# Tuning a minibinder for a Pseudomonas acyl-CoA thioesterase

Target, an acyl-CoA thioesterase from Pseudomonas: MPDVGGPHIYPVLVLDHNAPPCAHNFEFRPAGGALPFSGAAIPELIVWARHVDAEGVDATVALIALADCVPPGVSACFDTPALFSTVSWAFDLPNPSTVGGWFLIRTFSLKAGNGYSFQSLDVWDESGAQVLTGRQTVAIFI

Starting binder, 64 residues: MRRRRVLVLVYENVSDPEDGDADARAIIYRILLREVGNETLTSVEIIIRRDGRVFTITITIYFD

Structure prediction before any mutation:
């Protein structure tokens, strides 16, 4: 788990009109790495995230949807918007999750080139238990 | 031994090719919600193959 404080010490990320529509279903609090499209050197995002309202939704499916909404780590390294499309995503669910809590999500590009990023995507609950760990291949459109 | 279900879905995206990702995502979540039931999921593998306007989504769901 990344060495960051709890979710409540970080300010809420205010979404603008460029945010994808699904982002409004979640609250994000950046906690480390860099922001998408900030021209950073390291392709890493670290954010606390939660559903705004997931009443009645299966906890596991809610977690998967939450994890899917965080941009790829490589997005931190662009200084203008780019589009991304998932080619593959394989992940394990090593510990159970509950609805309504905060989750720490890290996306990190392990290798990027030729219009693709291969990345890790990891999720921990507030206790530090890992609830999702996986790898993605993402296509990059400029 | 983990039980698994494999689902293969094929659809044609008639709109902008870049909108295909959003359409694929919606299909994947509808399937996940249906397949969860009372089972405990242990892992998931998703592959999205694009051939022109045709998308093939392969979802492998593993259960406890």

The target site has a helical face (Thr60, Val61, Ile64, Ala65, Asp68), a nearby loop (Val57, Asp58) and a stretch of strand from Leu83 to Leu93. The binder lays its first helix across the site and pairs its second strand with the target's through backbone hydrogen bonds.

All structures and outcomes here are computed, and none has been tested experimentally. Each design is built on, and compared with, the best so far, called the reference. Substitutions are always in the binder.

## Design 1: Y29M

Problem: What's the binding verdict on Y29M?

Solution: Favorable, with stronger predicted binding. On the binder's helix, Tyr29 lies against the target's Ile64, Ala65 and Asp68 and hydrogen-bonds to Asp68. Methionine gives up that bond but keeps the packing, while binder Ile48 gains contact with target Thr86. A flexible, nonpolar chain may fit this largely hydrophobic patch better than a rigid ring. Y29M is carried forward in the new reference.

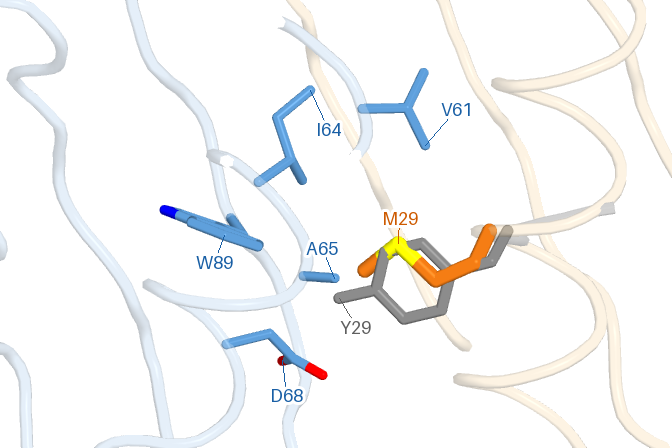
Y29M beside target Val61, Ile64, Ala65, Asp68 and Trp89, with the old side chain gray, the new one orange and target residues blue. These views use one predicted model apiece and draw its polar contacts as dashes; only those that persist from model to model count as bonds in the text.

## Design 2: V44A

Problem: What happens to binding in the V44A variant?

Solution: It likely goes down, so the reference stays. Like valine, alanine at this strand position touches target Phe91 and pairs with its backbone. Elsewhere, binder Pro17 and Leu41 reach target Phe141 and Leu93, while binder Val36 leaves target Asp58. These mixed changes offer no clear explanation.

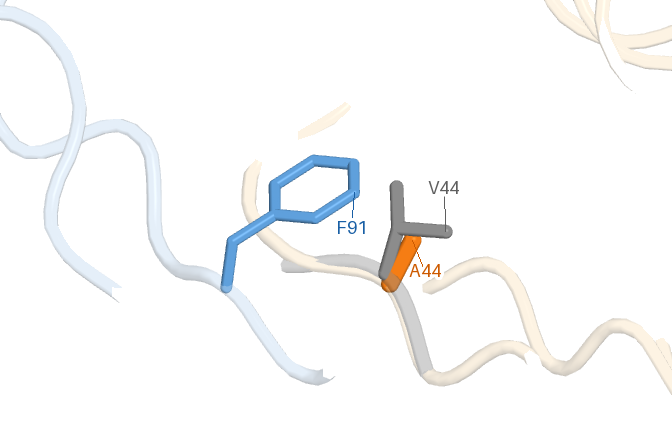
V44A beside target Phe91.

## Design 3: L33Q

Problem: Does L33Q strengthen how the binder holds onto the target?

Solution: No, predicted binding stays roughly where it was. Leu33, on the binder's helix, rests on target Val61. Glutamine only grazes the target's Val57, Asp58 and Val61, and binder Leu32 also loses Val61. Position 33 may be exposed enough to tolerate a polar group. The reference is unchanged.

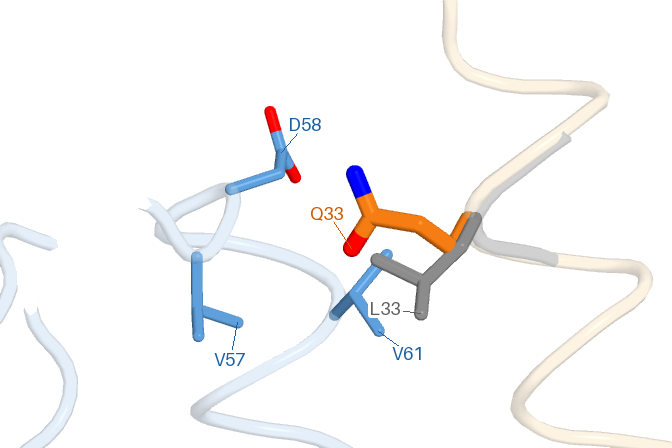
L33Q with target Val57, Asp58 and Val61.

## Design 4: M29G

Problem: Does the M29G variant hold on to the target more tightly?

Solution: Seemingly not; its predicted grip loosens sharply, and the reference stands. Glycine gives up methionine's contacts with target Ile64, Ala65 and Asp68 and merely brushes Val61. Binder Leu32 and Val36 lose contacts too. Removing the side chain probably leaves a cavity, and glycine may also destabilize the helix.

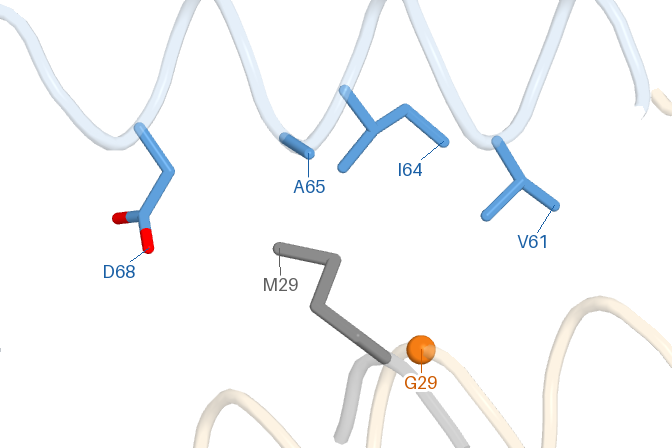
M29G facing target Val61, Ile64, Ala65 and Asp68.

## Design 5: V8I

Problem: Would V8I be a step backward for this binder?

Solution: No, the prediction is more like standing still. Position 8 lies on the binder's first strand, where neither valine nor isoleucine makes lasting contact with the target. A conservative substitution away from the interface plausibly matters little. Val8 stays.

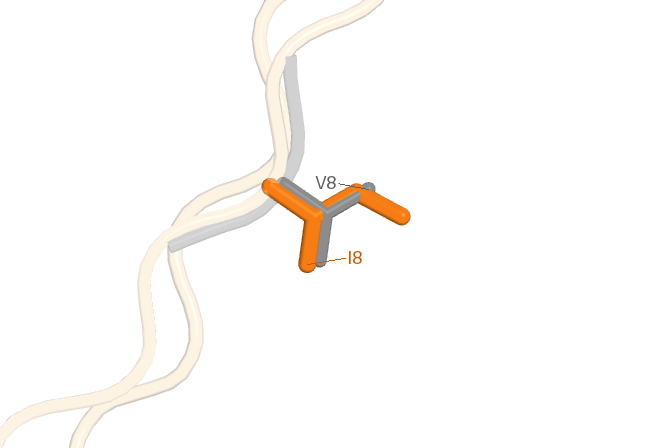
V8I, with no target residue near enough to be drawn.

## Design 6: R25V

Problem: Does R25V weaken or strengthen binding to the target?

Solution: It is predicted to weaken it. From the binder's helix, Arg25 forms a salt bridge with target Asp68 and a hydrogen bond to its backbone. Valine touches Asp68 but can make neither, and packing by binder Asp21, Met29 and Leu32 thins. The acidic residue seems to need a polar partner. The reference is kept.

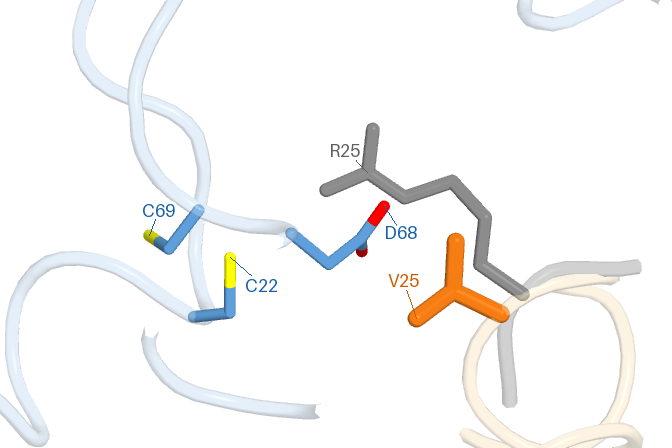
R25V with target Cys22, Asp68 and Cys69.

## Design 7: R25H, G37P, E45L

Problem: What's the binding verdict on R25H, G37P and E45L together?

Solution: Very unfavorable, with far weaker predicted binding. In the reference, binder Arg25 bonds to target Asp68, Gly37 sits in a loop without steady contact, and Glu45 on the pairing strand skims target Trp89 and Ala90. The variant cannot be placed reliably, so its contacts are unknown and this design alone singles out no cause. It is set aside.

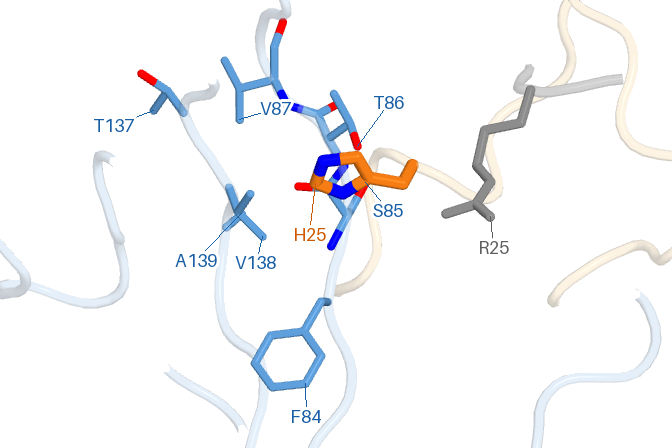
R25H, with the variant laid onto the earlier design's pose, near target Phe84, Ser85, Thr86, Val87, Thr137, Val138 and Ala139.

## Design 8: V36I, E45N, I46V

Problem: What happens to binding with V36I, E45N and I46V?

Solution: It likely falls a long way, so none is kept. At the end of the binder's helix, Ile36 keeps target Asp58 but trades Val61 for Thr60. On the strand, Asn45 stays peripheral, and Val46 retains the backbone bond to target Trp89 while adding packing there. Binder Leu41 gains target Leu93, but Leu32 loses Val61 and Ser43 loses Asp92. The substitutions' separate effects cannot be told apart.

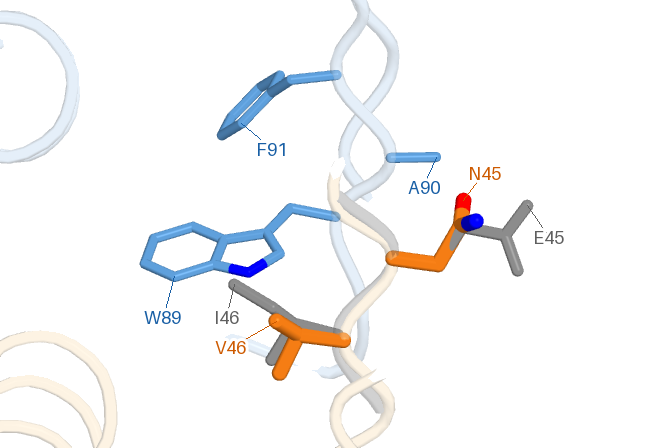
I46V and E45N with target Trp89, Ala90 and Phe91.

## Design 9: S43Y

Problem: Does S43Y strengthen how the binder holds onto the target?

Solution: No, predicted binding gets weaker, and serine stays. On the binder's pairing strand, Ser43 touches target Asp92. Tyrosine spreads over Ala90, Phe91 and Asp92, and binder Glu45 settles against Ala90, but binder Leu32 loses target Val61. The bulky ring may disturb how the binder sits, despite its broader contact.

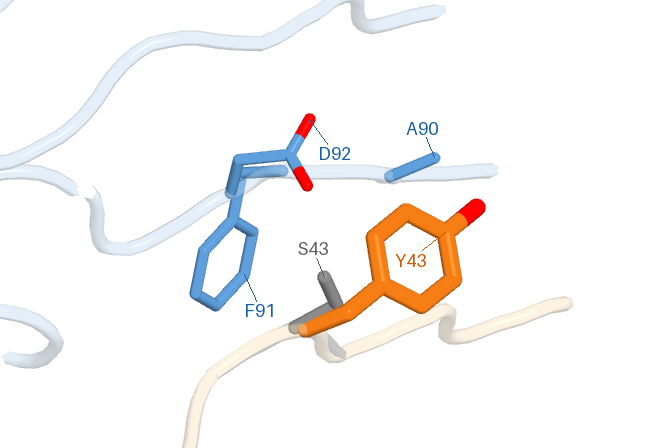
S43Y with target Ala90, Phe91 and Asp92.

## Design 10: R25I, L32R, I46S

Problem: Does the variant with R25I, L32R and I46S hold on more tightly?

Solution: Seemingly not; its predicted grip is far looser, with no dependable binding arrangement. Isoleucine cannot reproduce binder Arg25's bonds to target Asp68. Arginine brings charge where Leu32 meets target Val61 and Ile64, and serine is a poorer strand former than Ile46, which pairs with target Trp89. Any of these could contribute. The reference holds.

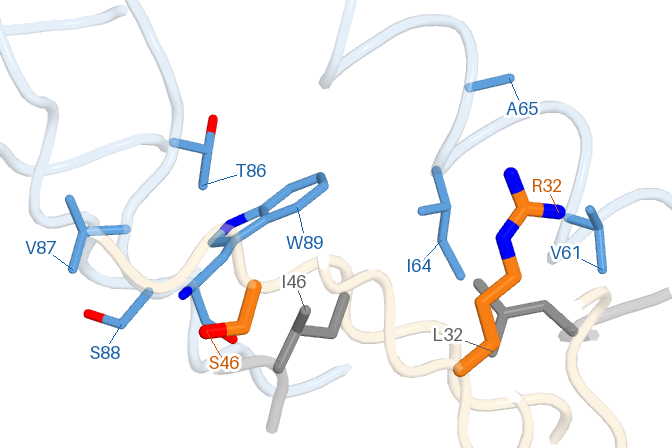
I46S and L32R, with the variant laid onto the earlier design's pose, near target Val61, Ile64, Ala65 and Thr86 through Trp89.

## Design 11: E18Y, T42A, I48V

Problem: Would E18Y, T42A and I48V be a step backward for this binder?

Solution: Yes, predicted binding worsens greatly, and none is adopted. On the binder's helix, Tyr18 keeps glutamate's contact with target Leu83 and adds Phe141. On the strand, Ala42 and Val48 preserve the backbone bonds to target Leu93 and Val87, though side-chain contact at position 48 moves from Thr86 to Val87. Such modest changes do not explain so large a drop.

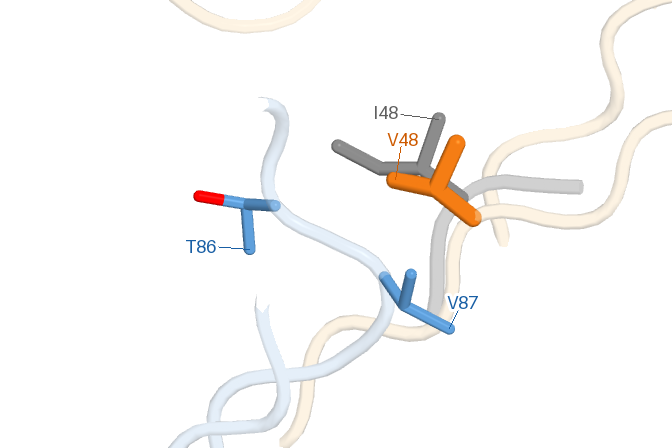
I48V with target Thr86 and Val87.

## Design 12: D21E

Problem: Does D21E weaken or strengthen binding to the target?

Solution: It weakens predicted binding, so Asp21 stays. This residue on the binder's helix hydrogen-bonds to target Ser85 and the backbone of Thr86. Glutamate keeps Ser85 but misses Thr86, while binder Ser43 and Ile48 lose their packing. The charge is the same, which suggests that aspartate's shorter reach matters.

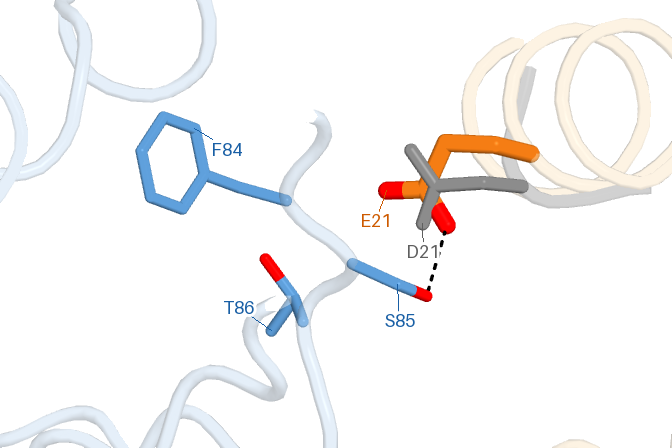
D21E with target Phe84, Ser85 and Thr86.

## Design 13: S43N

Problem: What's the binding verdict on S43N?

Solution: Unfavorable, with weaker predicted binding. Asparagine touches target Asp92 just as serine does, so the contacts give no reason. Since tyrosine also fares worse, this strand position may prefer a small side chain. The reference keeps Ser43.

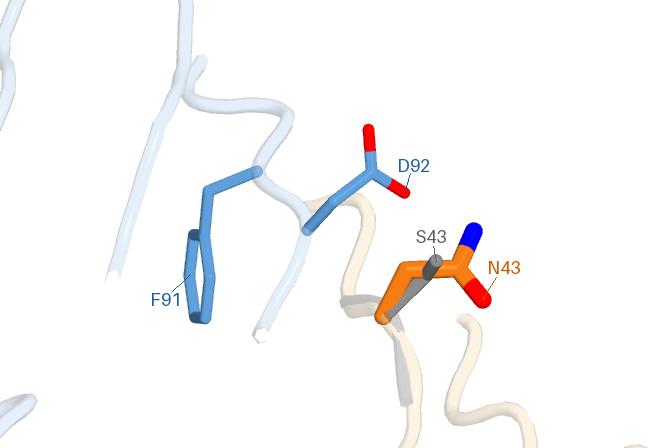
S43N with target Phe91 and Asp92.

## Design 14: V36N

Problem: What happens to binding in the V36N variant?

Solution: It likely goes down, leaving the reference in place. Binder Val36 leans on target Asp58 and Val61. Asparagine hydrogen-bonds to Asp58 and touches Thr60, but leaves Val61. Binder Leu32 loses Val61 too, and Ile48 loses target Thr86. The new bond apparently cannot repay the lost nonpolar packing.

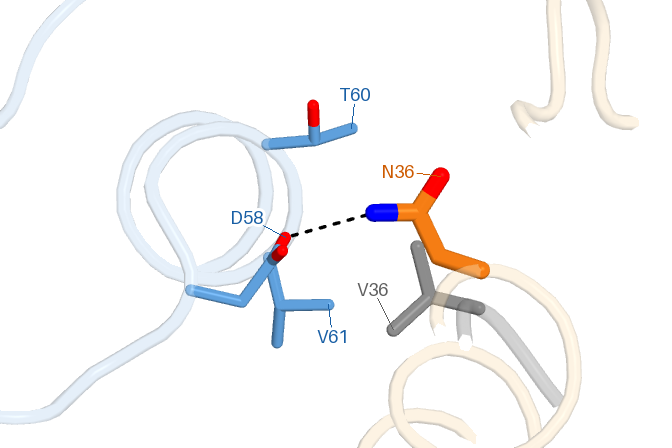
V36N with target Asp58, Thr60 and Val61.

## Design 15: R25H, G37P, V44A

Problem: Do R25H, G37P and V44A strengthen how the binder holds onto the target?

Solution: Yes, they strengthen predicted binding, and all three enter the new reference. Binder His25 replaces the salt bridge with hydrogen bonds to target Asp68 and Thr86, linking the target's helix and strand. In the binder's loop, Pro37 meets target Asp58, which glycine did not steadily reach. Ala44 keeps valine's contacts with target Phe91. Binder Val36 shifts from target Asp58 to Thr60, and Leu41 gains Leu93.

V44A alone is unfavorable in design 2, so its effect may depend on context, or the other substitutions may outweigh it. The credit belongs to the combination.

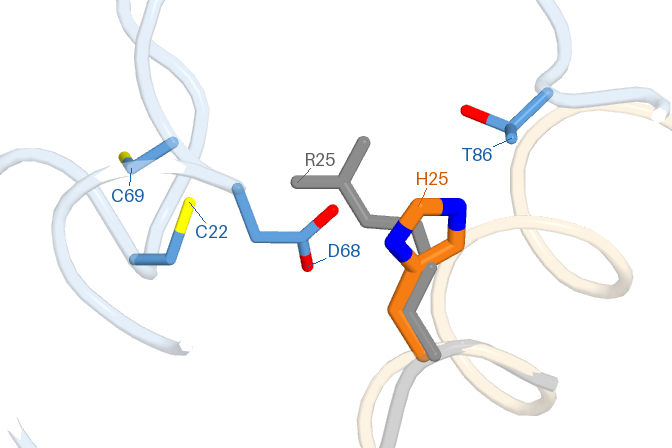
R25H with target Cys22, Asp68, Cys69 and Thr86.

## Design 16: D21L, H25K, A44E

Problem: Does the variant with D21L, H25K and A44E hold on more tightly?

Solution: Seemingly not; its predicted grip loosens drastically, and no trustworthy complex emerges. Leucine cannot make binder Asp21's hydrogen bonds to target Ser85 and Thr86. Lysine may not bridge target Asp68 and Thr86 as His25 does, and glutamate puts charge where Ala44 meets target Phe91. Each is a plausible cause. The reference stays.

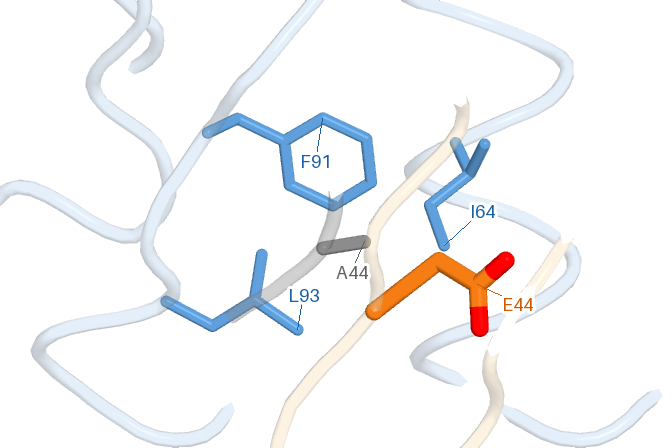
A44E with target Ile64, Phe91 and Leu93.

## Design 17: E45L

Problem: Would E45L be a step backward for this binder?

Solution: Yes, predicted binding worsens severely, and the binder's placement becomes uncertain. Binder Glu45 only skims target Trp89 and Ala90, so its contacts do not explain this. A polar group may help keep the strand in its pairing orientation. The result suggests that E45L also contributes to the drop in design 7. Glu45 stays.

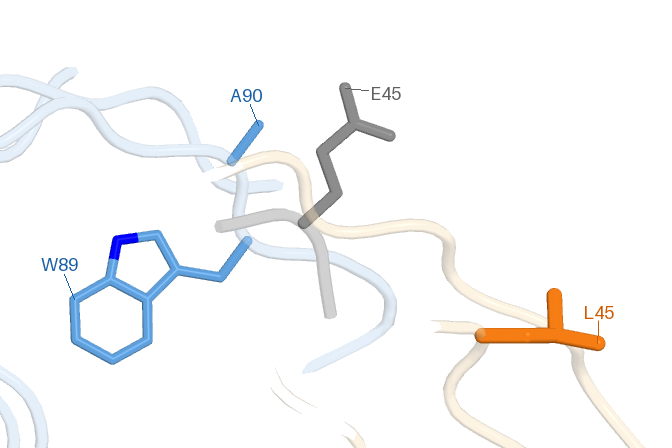
E45L, with the variant laid onto the earlier design's pose, beside target Trp89 and Ala90.

## Design 18: L32A, I46L, I48V

Problem: Do L32A, I46L and I48V weaken or strengthen binding to the target?

Solution: They greatly weaken predicted binding and are dropped. Binder Ala32 loses leucine's contacts with target Val61 and Ile64. Leu46 and Val48 keep their backbone bonds to target Trp89 and Val87, but position 48 no longer touches Thr86. The binder shifts, parting its Asp21 from target Ser85, His25 from Thr86 and Met29 from Ala65. Together, the reshaped side chains may brace the helix less well.

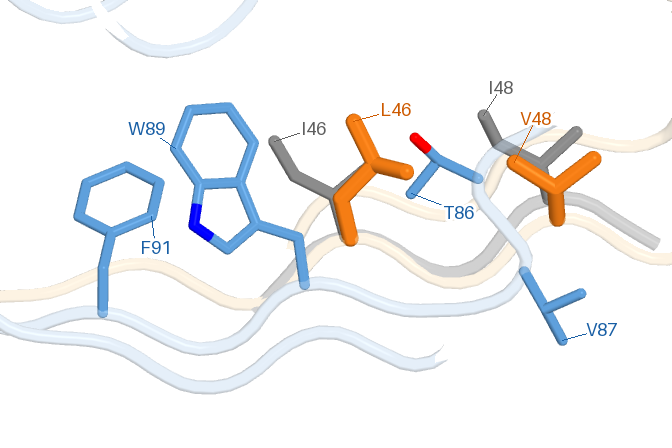
I46L and I48V with target Thr86, Val87, Trp89 and Phe91.

## Design 19: L33V, A44W, I46M

Problem: What's the binding verdict on L33V, A44W and I46M?

Solution: Very unfavorable, with far weaker predicted binding and no reliable placement. Valine shortens the binder side chain that meets target Val61. Tryptophan may crowd target Phe91 where alanine fits, and methionine removes strand-favoring branching opposite target Trp89. The cause is not isolated, and the reference stands.

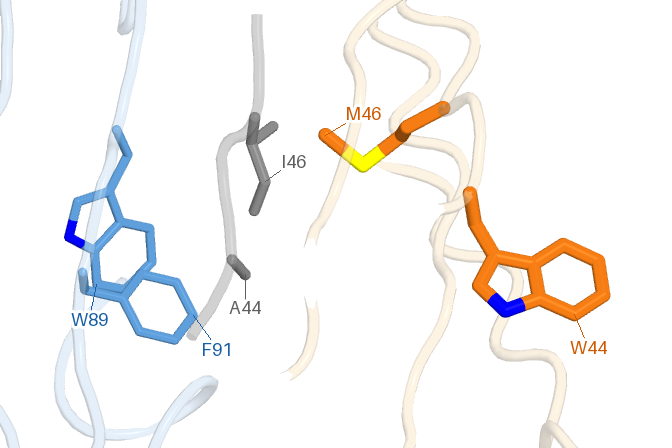
I46M and A44W, with the variant laid onto the earlier design's pose, beside target Trp89 and Phe91.

## The final design

Design 15 is the best overall. It carries R25H, Y29M, G37P and V44A, has a confidently modelled interface, and is predicted to bind far better than the starting binder.

Final sequence: MRRRRVLVLVYENVSDPEDGDADAHAIIMRILLREVPNETLTSAEIIIRRDGRVFTITITIYFD

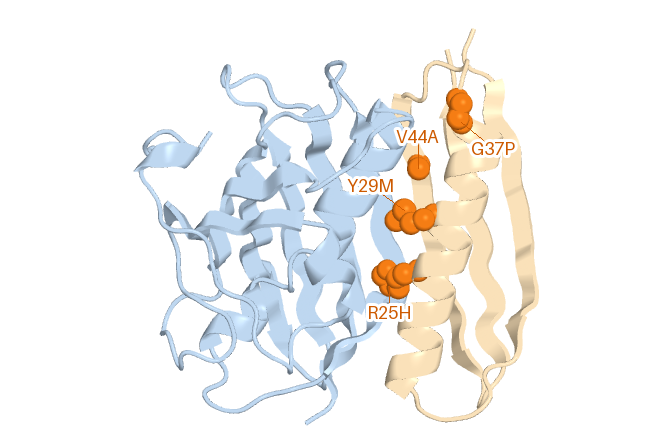
The whole final complex, with the target pale blue, the binder pale orange and side chains that differ from the start as orange spheres.

## What this target wants

The predictions favor a nonpolar helix face over the target's Thr60, Val61, Ile64 and Ala65, supplied by binder Met29, Leu32 and Val36. Position 33 tolerates glutamine. Beside this patch they favor well-placed polar groups: a short aspartate at binder position 21 for target Ser85 and Thr86, and a hydrogen-bonding residue at 25 for Asp68. His25 serves there in combination with Pro37 and Ala44.

They also favor backbone pairing of binder positions 42, 44, 46 and 48 with target Leu93, Phe91, Trp89 and Val87, keeping serine at 43, a small nonpolar residue at 44 and glutamate at 45. Isoleucine is the cautious choice at 46 and 48, although both change only alongside other substitutions.

The predictions argue against glycine at binder position 29, valine at 25, glutamate at 21, asparagine at 36, larger residues at 43 and leucine at 45. Charge or bulk at 44, and charge or truncation at 32, are suspect on the weaker evidence of combined substitutions.